# Side-chain changes in a nanobody directed at a toxin-antitoxin protein

A protein surface that mixes charged and greasy groups poses a chemical problem. A binder can gain by shielding hydrocarbon from water, but each polar group it buries loses its water and needs a new partner. The site studied here, on the cytotoxic translational repressor of a toxin-antitoxin stability system, was such a mixture of acidic, basic and aromatic side chains.

Target sequence: MYQVRYSKKAQKQIKKLDKSVQRFLFSWIDKHIDGSDNPRQFGKGLTGNHAREWRYRIGDYRLICDIEDDKLIILALEFGHRRDIYK

Starting nanobody (VHH): EVQLVESGGGLVQTGDSLRLSCAASGSIVSEGKLAWFRQAPGKQRELVARVSSDGKIIYADFAKVRFTISRDTAKQTVYLQMSSLRPEDTAVYYCAVLFGLRSYWGQGTQVTVSS

The predicted pose of the binder on its target:
């Protein structure tokens, strides 16, 4: 089962959001990816300079992750509004 | 405010079983993950097992076979059944509530396994 962890960058980005948005995002993560045995069931792989990264869509927000299969860790790298992340 | 009260620790012998309990209260307990961590002297705190609010369970590799986590949602209580205890299981065991970037911890209960 994969566990979600948050980078310092992702933590800073999340802390800037309204509390209601934070609760929405964490509830989605807890339901769909944290503790999952198939972290790629949702989202998409990225291409180009970010080919090793995985993106989840959570309402109007995007979560960019590094999925470390050898450690069973989903590392949240970046969090932001869809207009502001990998435009 | 989140409150966590652990119980059930003690001194046991190699091969014994022990059941830890943690009563949890507070606004985020129903939505959070309930977890057991342990910390041996001189080592970093490590996950033993956790259970999400929807019942998903994660075990550390060392705990998969010998330990069982369970959650009583009506009582907001989490249990850790430990069997075939070994001296390397000696640690302070902590109950935690995890949600988002927040974590809340009990004071811990000592488990000591003599050879």
């Amino acid at each position: 089962m994969y566990q979600v962890r948050y980078s310092k960058k992702a933590q800073k980005q999340i802390k800037k959001l309204d509390k209601s948005v934070q609760r929405f995002l964490f509830s989605w993560i807890d339901k769909h990816i944290d503790g999952s045995d198939n972290p790629r069931q949702f989202g998409k792989g990225l291409t180009g300079n970010h080919a090793r990264e995985w993106r989840y869509r959570i309402g109007d927000y995007r979560l960019i992750c590094d999925i470390e299969d050898d450690k069973l860790i989903i590392l949240a790298l970046e969090f932001g509004h869809r207009r502001d992340i990998y435009k | 405010e989140v409150q966590l009260v652990e119980s059930g620790g003690g001194l046991v012998q190699t091969g014994d079983s022990l059941r830890l309990s943690c009563a949890a209260s507070g606004s985020i307990v129903s939505e959070g993950k309930l977890a057991w961590f342990r910390q041996a002297p001189g080592k970093q705190r490590e996950l033993v097992a956790r259970v999400s609010s929807d019942g998903k369970i994660i075990y550390a590799d060392f705990a998969k076979v010998r330990f069982t986590i369970s959650r009583d949602t009506a009582k907001q209580t989490v249990y850790l059944q430990m069997s075939s205890l070994r001296p390397e299981d000696t640690a302070v065991y902590y109950c935690a509530v995890l949600f988002g970037l927040r974590s809340y911890w009990g004071q811990g209960t000592q488990v000591t396994v003599s050879s």

Residues are numbered sequentially along each chain, not by an antibody convention. Every structure and outcome below reflects a prediction model's reading of the interface, and none was measured in a laboratory.

In the starting model, the binder's CDR1 formed salt bridges from E31 to target R23 and from K33 to target D30 and D34. In CDR2, R50 paired with target D34, K56 hydrogen-bonded to the target's backbone, and I58 lay near its N-terminus. CDR3 set F99 and L101 against a largely helical surface around target F26. Each mutant was made from, and compared with, the best design so far, called the incumbent.

## F99Q

Changing F99 to glutamine in CDR3 made the nanobody far less likely to bind, by the model. The phenylalanine had rested against target R23 and F26, and without it no reliable complex emerged. An aromatic face suits both a neighbouring ring and the flat end of an arginine, and a flexible amide was probably a poor substitute.

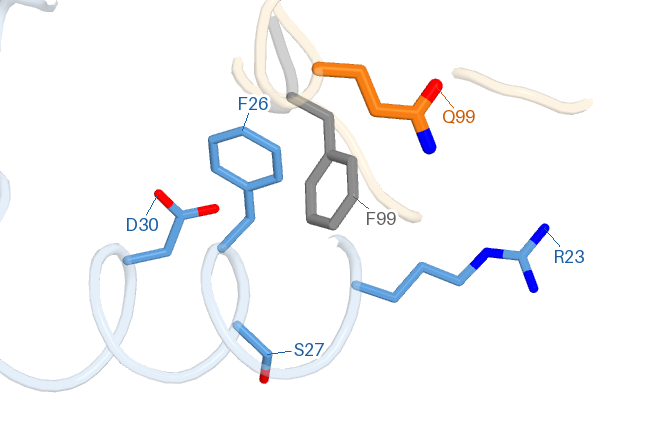
F99Q beside target R23, F26, S27 and D30, with the old side chain gray, the new one orange and target residues blue, as in all close-ups. Only one of the repeated predictions is pictured each time, with dashes for its possible hydrogen bonds; the text goes by what most predictions agree on, which may be fewer bonds.

## R50M

R50M, in CDR2, was predicted to bind much worse. The arginine had formed a salt bridge with target D34, whereas the mutant could not be placed with confidence. Methionine kept much of the length but none of the charge, which suggested that the acid needed its partner.

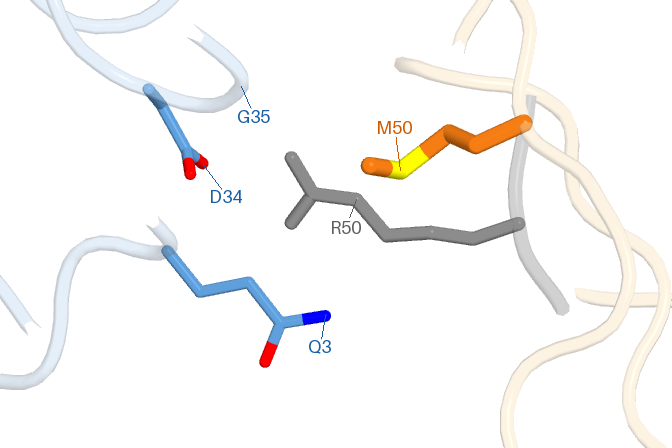
R50M with target Q3, D34 and G35.

## I58S

With I58S, also in CDR2, predicted binding fell sharply. Isoleucine had covered target M1, Q3 and G35, and the serine mutant had no trustworthy pose. A small hydroxyl side chain presumably offered this patch too little nonpolar surface.

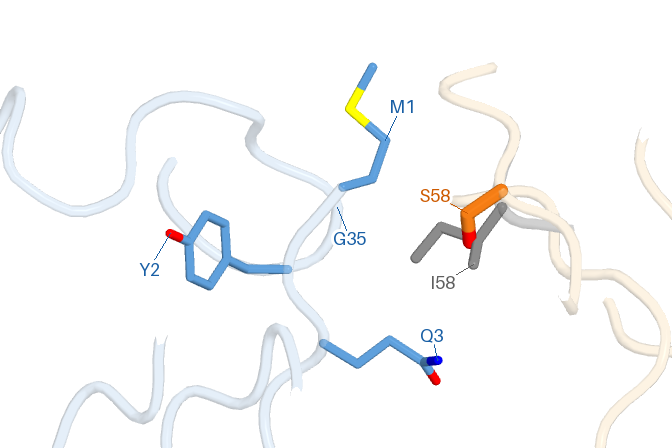
I58S, laid onto the incumbent's pose, near target M1, Y2, Q3 and G35.

## L101Q

The model rated the CDR3 mutant L101Q far less likely to bind. Leucine had nestled among target Y6, Q11, K15 and F26; with glutamine, the docking became uncertain. The two side chains are similar in size, so the likely cost was putting an amide between aromatic rings.

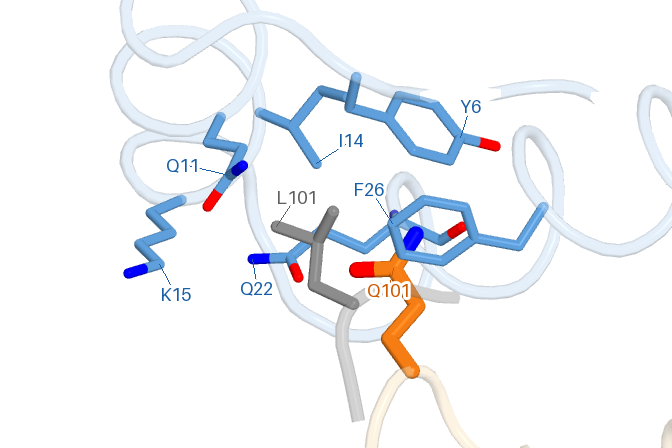
L101Q, superposed on the incumbent's pose, among target Y6, Q11, I14, K15, Q22 and F26.

## E31K

Reversing a CDR1 charge through E31K brought a large drop in predicted binding. The binder's glutamate had paired with target R23, and the lysine mutant yielded no dependable structure of the complex. The change plausibly replaced an attraction with a repulsion.

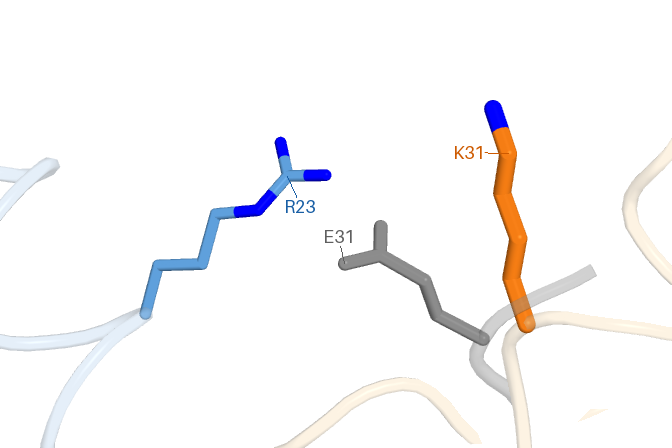
E31K, overlaid on the incumbent's pose, beside target R23.

## G100M

G100M, in CDR3, was much less likely to bind, by the model. Glycine had only grazed target Y6 and F26, yet the mutant found no convincing pose. Those faint contacts did not explain the loss, although glycine does permit backbone shapes that other residues resist.

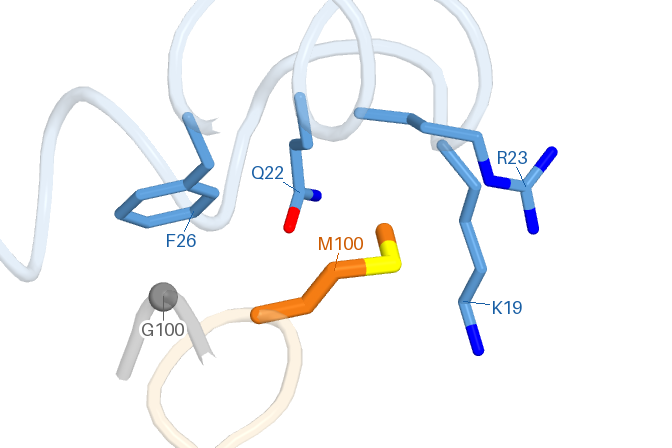
G100M near target K19, Q22, R23 and F26.

## R50T

Threonine at CDR2 position 50, R50T, was predicted to bind far worse. The model again failed to settle on a complex once the arginine that paired with target D34 was gone. Neither a long nonpolar side chain nor a short polar one had replaced it, pointing to a need for positive charge with enough reach.

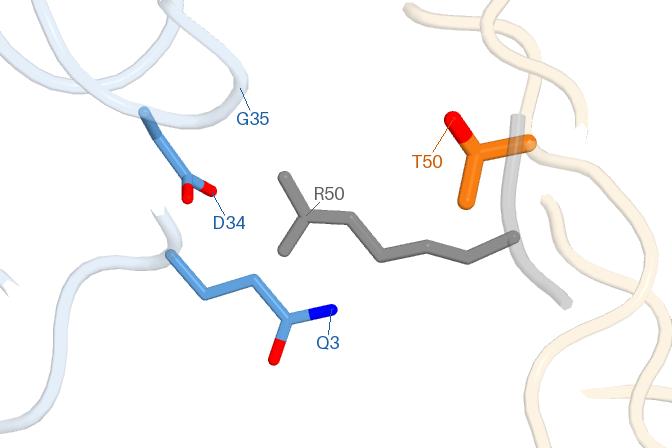
R50T with target Q3, D34 and G35.

## L101Y

The CDR3 mutant L101Y was predicted to bind better. Tyrosine kept leucine's contacts with target Y6, Q11 and F26, and exchanged K15 for I14. Read alongside L101Q, this suggested a hollow that rewarded a broad hydrophobic surface and could tolerate a hydroxyl at its edge. L101Y became the incumbent.

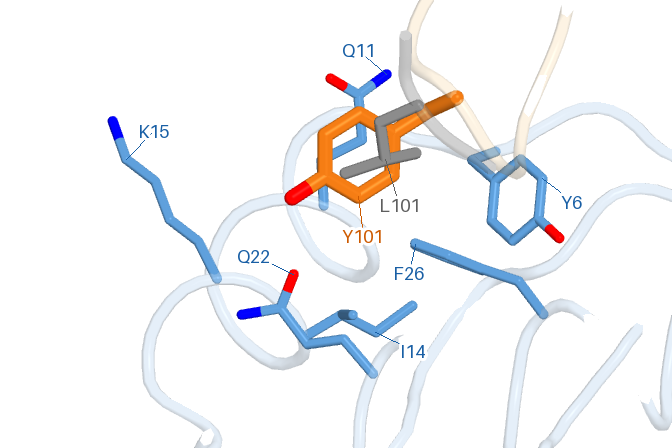
L101Y among target Y6, Q11, I14, K15, Q22 and F26.

## K33R

K33R, in CDR1, made binding far less likely in the model. Lysine had bridged target D30 and D34, but the arginine mutant gave no credible arrangement. Since the charge was conserved, shape was the probable cause: a wide, flat guanidinium may not have fitted where a compact ammonium group served both acids.

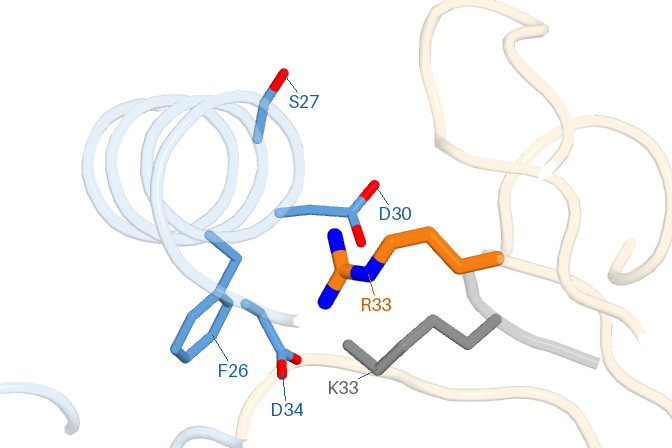
K33R beside target F26, S27, D30 and D34.

## G100F

Placing phenylalanine at CDR3 position 100, G100F, gave a mutant predicted to bind worse. The ring reached target Y6, I14, Q22, L25 and F26, far more than glycine had, and binder E31 and K33 gained packing contacts too. However, binder I58 lost its contact with target Q3, F99 with R23, and Y101 with F26.

The newcomer appeared to gain at the expense of established contacts. Both replacements for this glycine had lowered predicted binding, perhaps by disturbing how the loop sat.

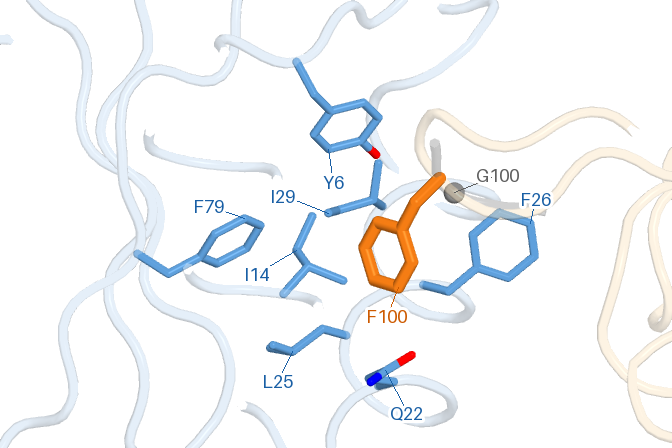
G100F among target Y6, I14, Q22, L25, F26, I29 and F79.

## I58V

Trimming CDR2 with I58V left the nanobody less likely to bind, by the model. In the incumbent, isoleucine touched target M1 and Q3, while valine reached only M1. A single missing methylene group seemed enough to leave the patch incompletely covered.

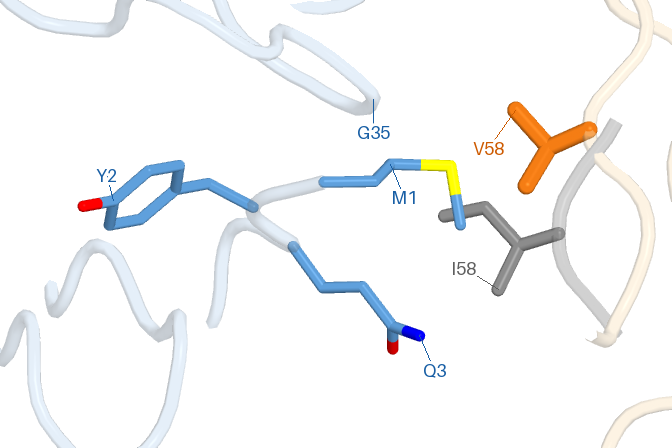
I58V near target M1, Y2, Q3 and G35.

## D54L

Predicted binding improved with D54L in CDR2. The aspartate had made no persistent contact, whereas leucine lay against target K31, and binder R50 gained a hydrogen bond to target Q3. An acid might seem the natural neighbour for lysine, but lysine also has a long hydrocarbon stem, which leucine probably exploited. The new incumbent carried D54L/L101Y.

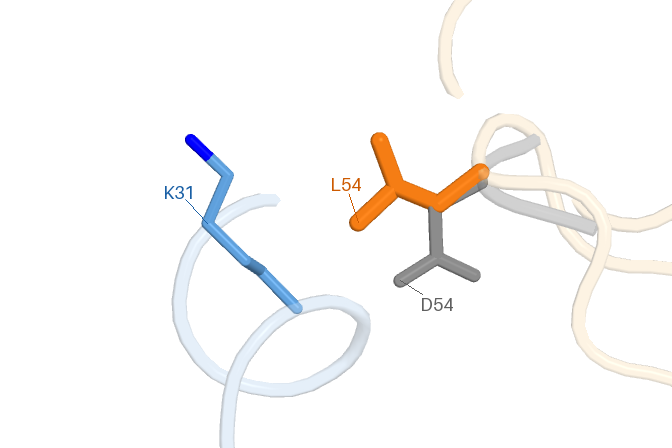
D54L beside target K31.

## S27P

S27P, in CDR1, was predicted to bind about as well as the incumbent. Serine had merely brushed target R23, and proline made no lasting contact. This peripheral position apparently contributed little, and the change was not kept.

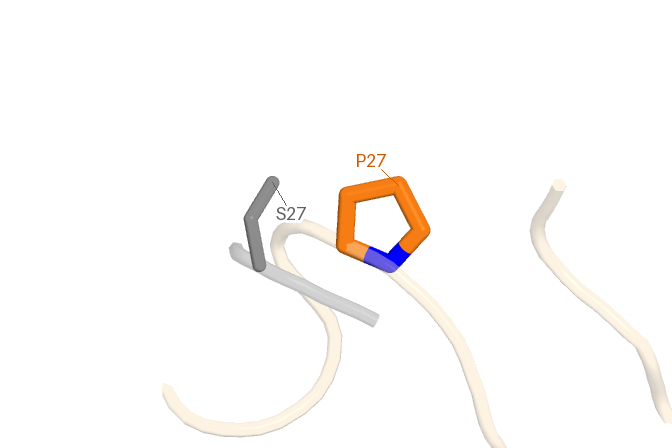
S27P, with no target residue close enough to be drawn.

## I58T

By the model, the CDR2 mutant I58T was far less likely to bind. Threonine scarcely reached target M1 and lost Q3, and binder R50 also lost its hydrogen bond to Q3. Threonine is shaped much like valine but has a hydroxyl in place of a methyl group. Although the incumbents differed, the serine, valine and threonine results suggested that shrinking this side chain was costly, and making it polar as well was costlier.

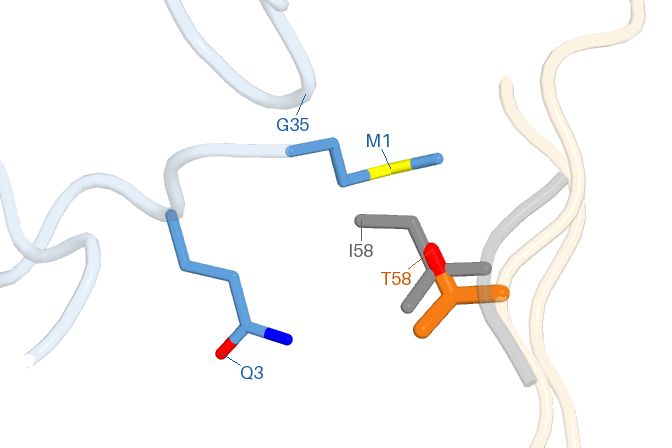
I58T near target M1, Q3 and G35.

## K56W

K56W, in CDR2, was predicted to bind worse. Lysine had hydrogen-bonded to the backbone of target D34 and rested against G35. Tryptophan spread over target K31, H32, D34, G35 and S36, and binder K33, F99 and G100 made new contacts. However, the lysine's hydrogen bond vanished, as did that from binder R50 to target Q3. Wider coverage apparently did not repay the loss of these well-placed polar interactions.

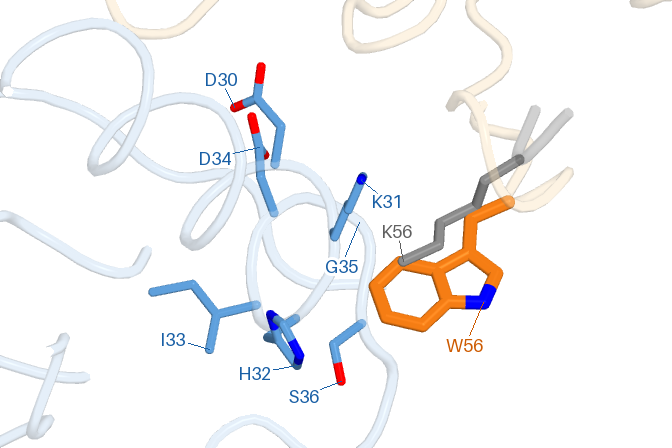
K56W alongside target D30, K31, H32, I33, D34, G35 and S36.

## F99W

Enlarging the CDR3 ring with F99W made the nanobody more likely to bind, by the model. Tryptophan met the same target residues as phenylalanine, R23 and F26, while binder K56 gained a hydrogen bond to the backbone of target D30. The broader ring may have covered the pair more fully, consistent with the predicted penalty for glutamine here. This change was kept.

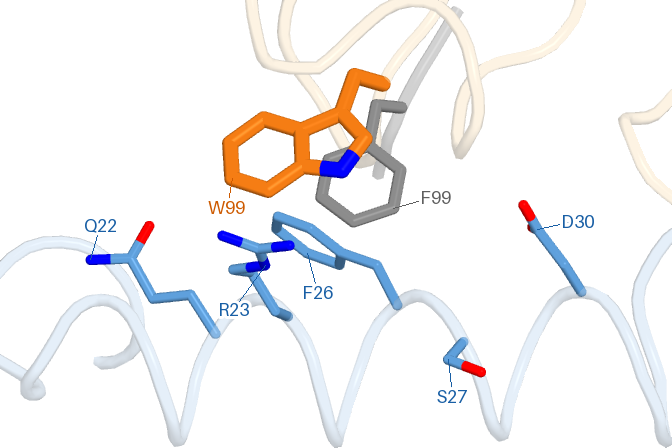
F99W beside target Q22, R23, F26, S27 and D30.

## The resulting design

The best design carried D54L/F99W/L101Y. It was predicted to bind far better than the starting nanobody, and its interface was modelled with confidence.

Final sequence: EVQLVESGGGLVQTGDSLRLSCAASGSIVSEGKLAWFRQAPGKQRELVARVSSLGKIIYADFAKVRFTISRDTAKQTVYLQMSSLRPEDTAVYYCAVLWGYRSYWGQGTQVTVSS

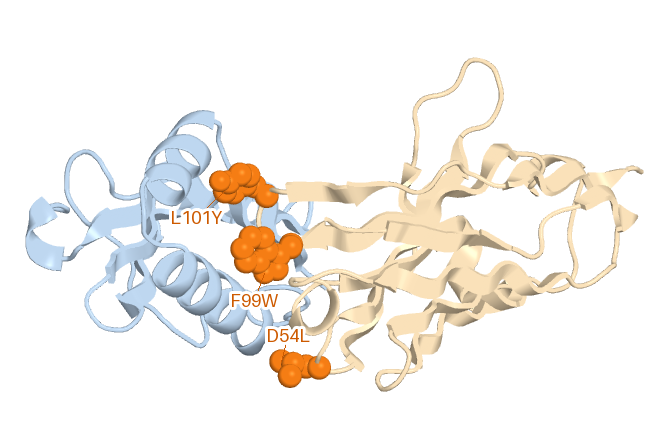
The whole final complex, with the target pale blue, the binder pale orange and the side chains that differ from the start as orange spheres.

## What this target wants from a binder

The predictions favored large aromatic side chains around target F26: binder W99 against R23 and F26, and Y101 against Y6, Q11, I14 and F26, with glycine left between them. They also favored aliphatic side chains in CDR2, with I58 covering target M1 and Q3, and L54 lying against target K31.

Among charged positions, the model preferred binder E31 opposite target R23, lysine at 33 between target D30 and D34, and R50 reaching target D34 and Q3. Binder K56 supplied hydrogen bonds to the backbone of target D30, K31 and D34. Binder R102 hydrogen-bonded to target Q22 in the final model, but its importance was not tested.

The predictions argued against glutamine at binder positions 99 and 101, smaller or polar residues at 58, and removing, reversing or reshaping the charges in the salt bridges. They also disfavored bulk at 56 and 100, where added contacts came at the price of existing ones.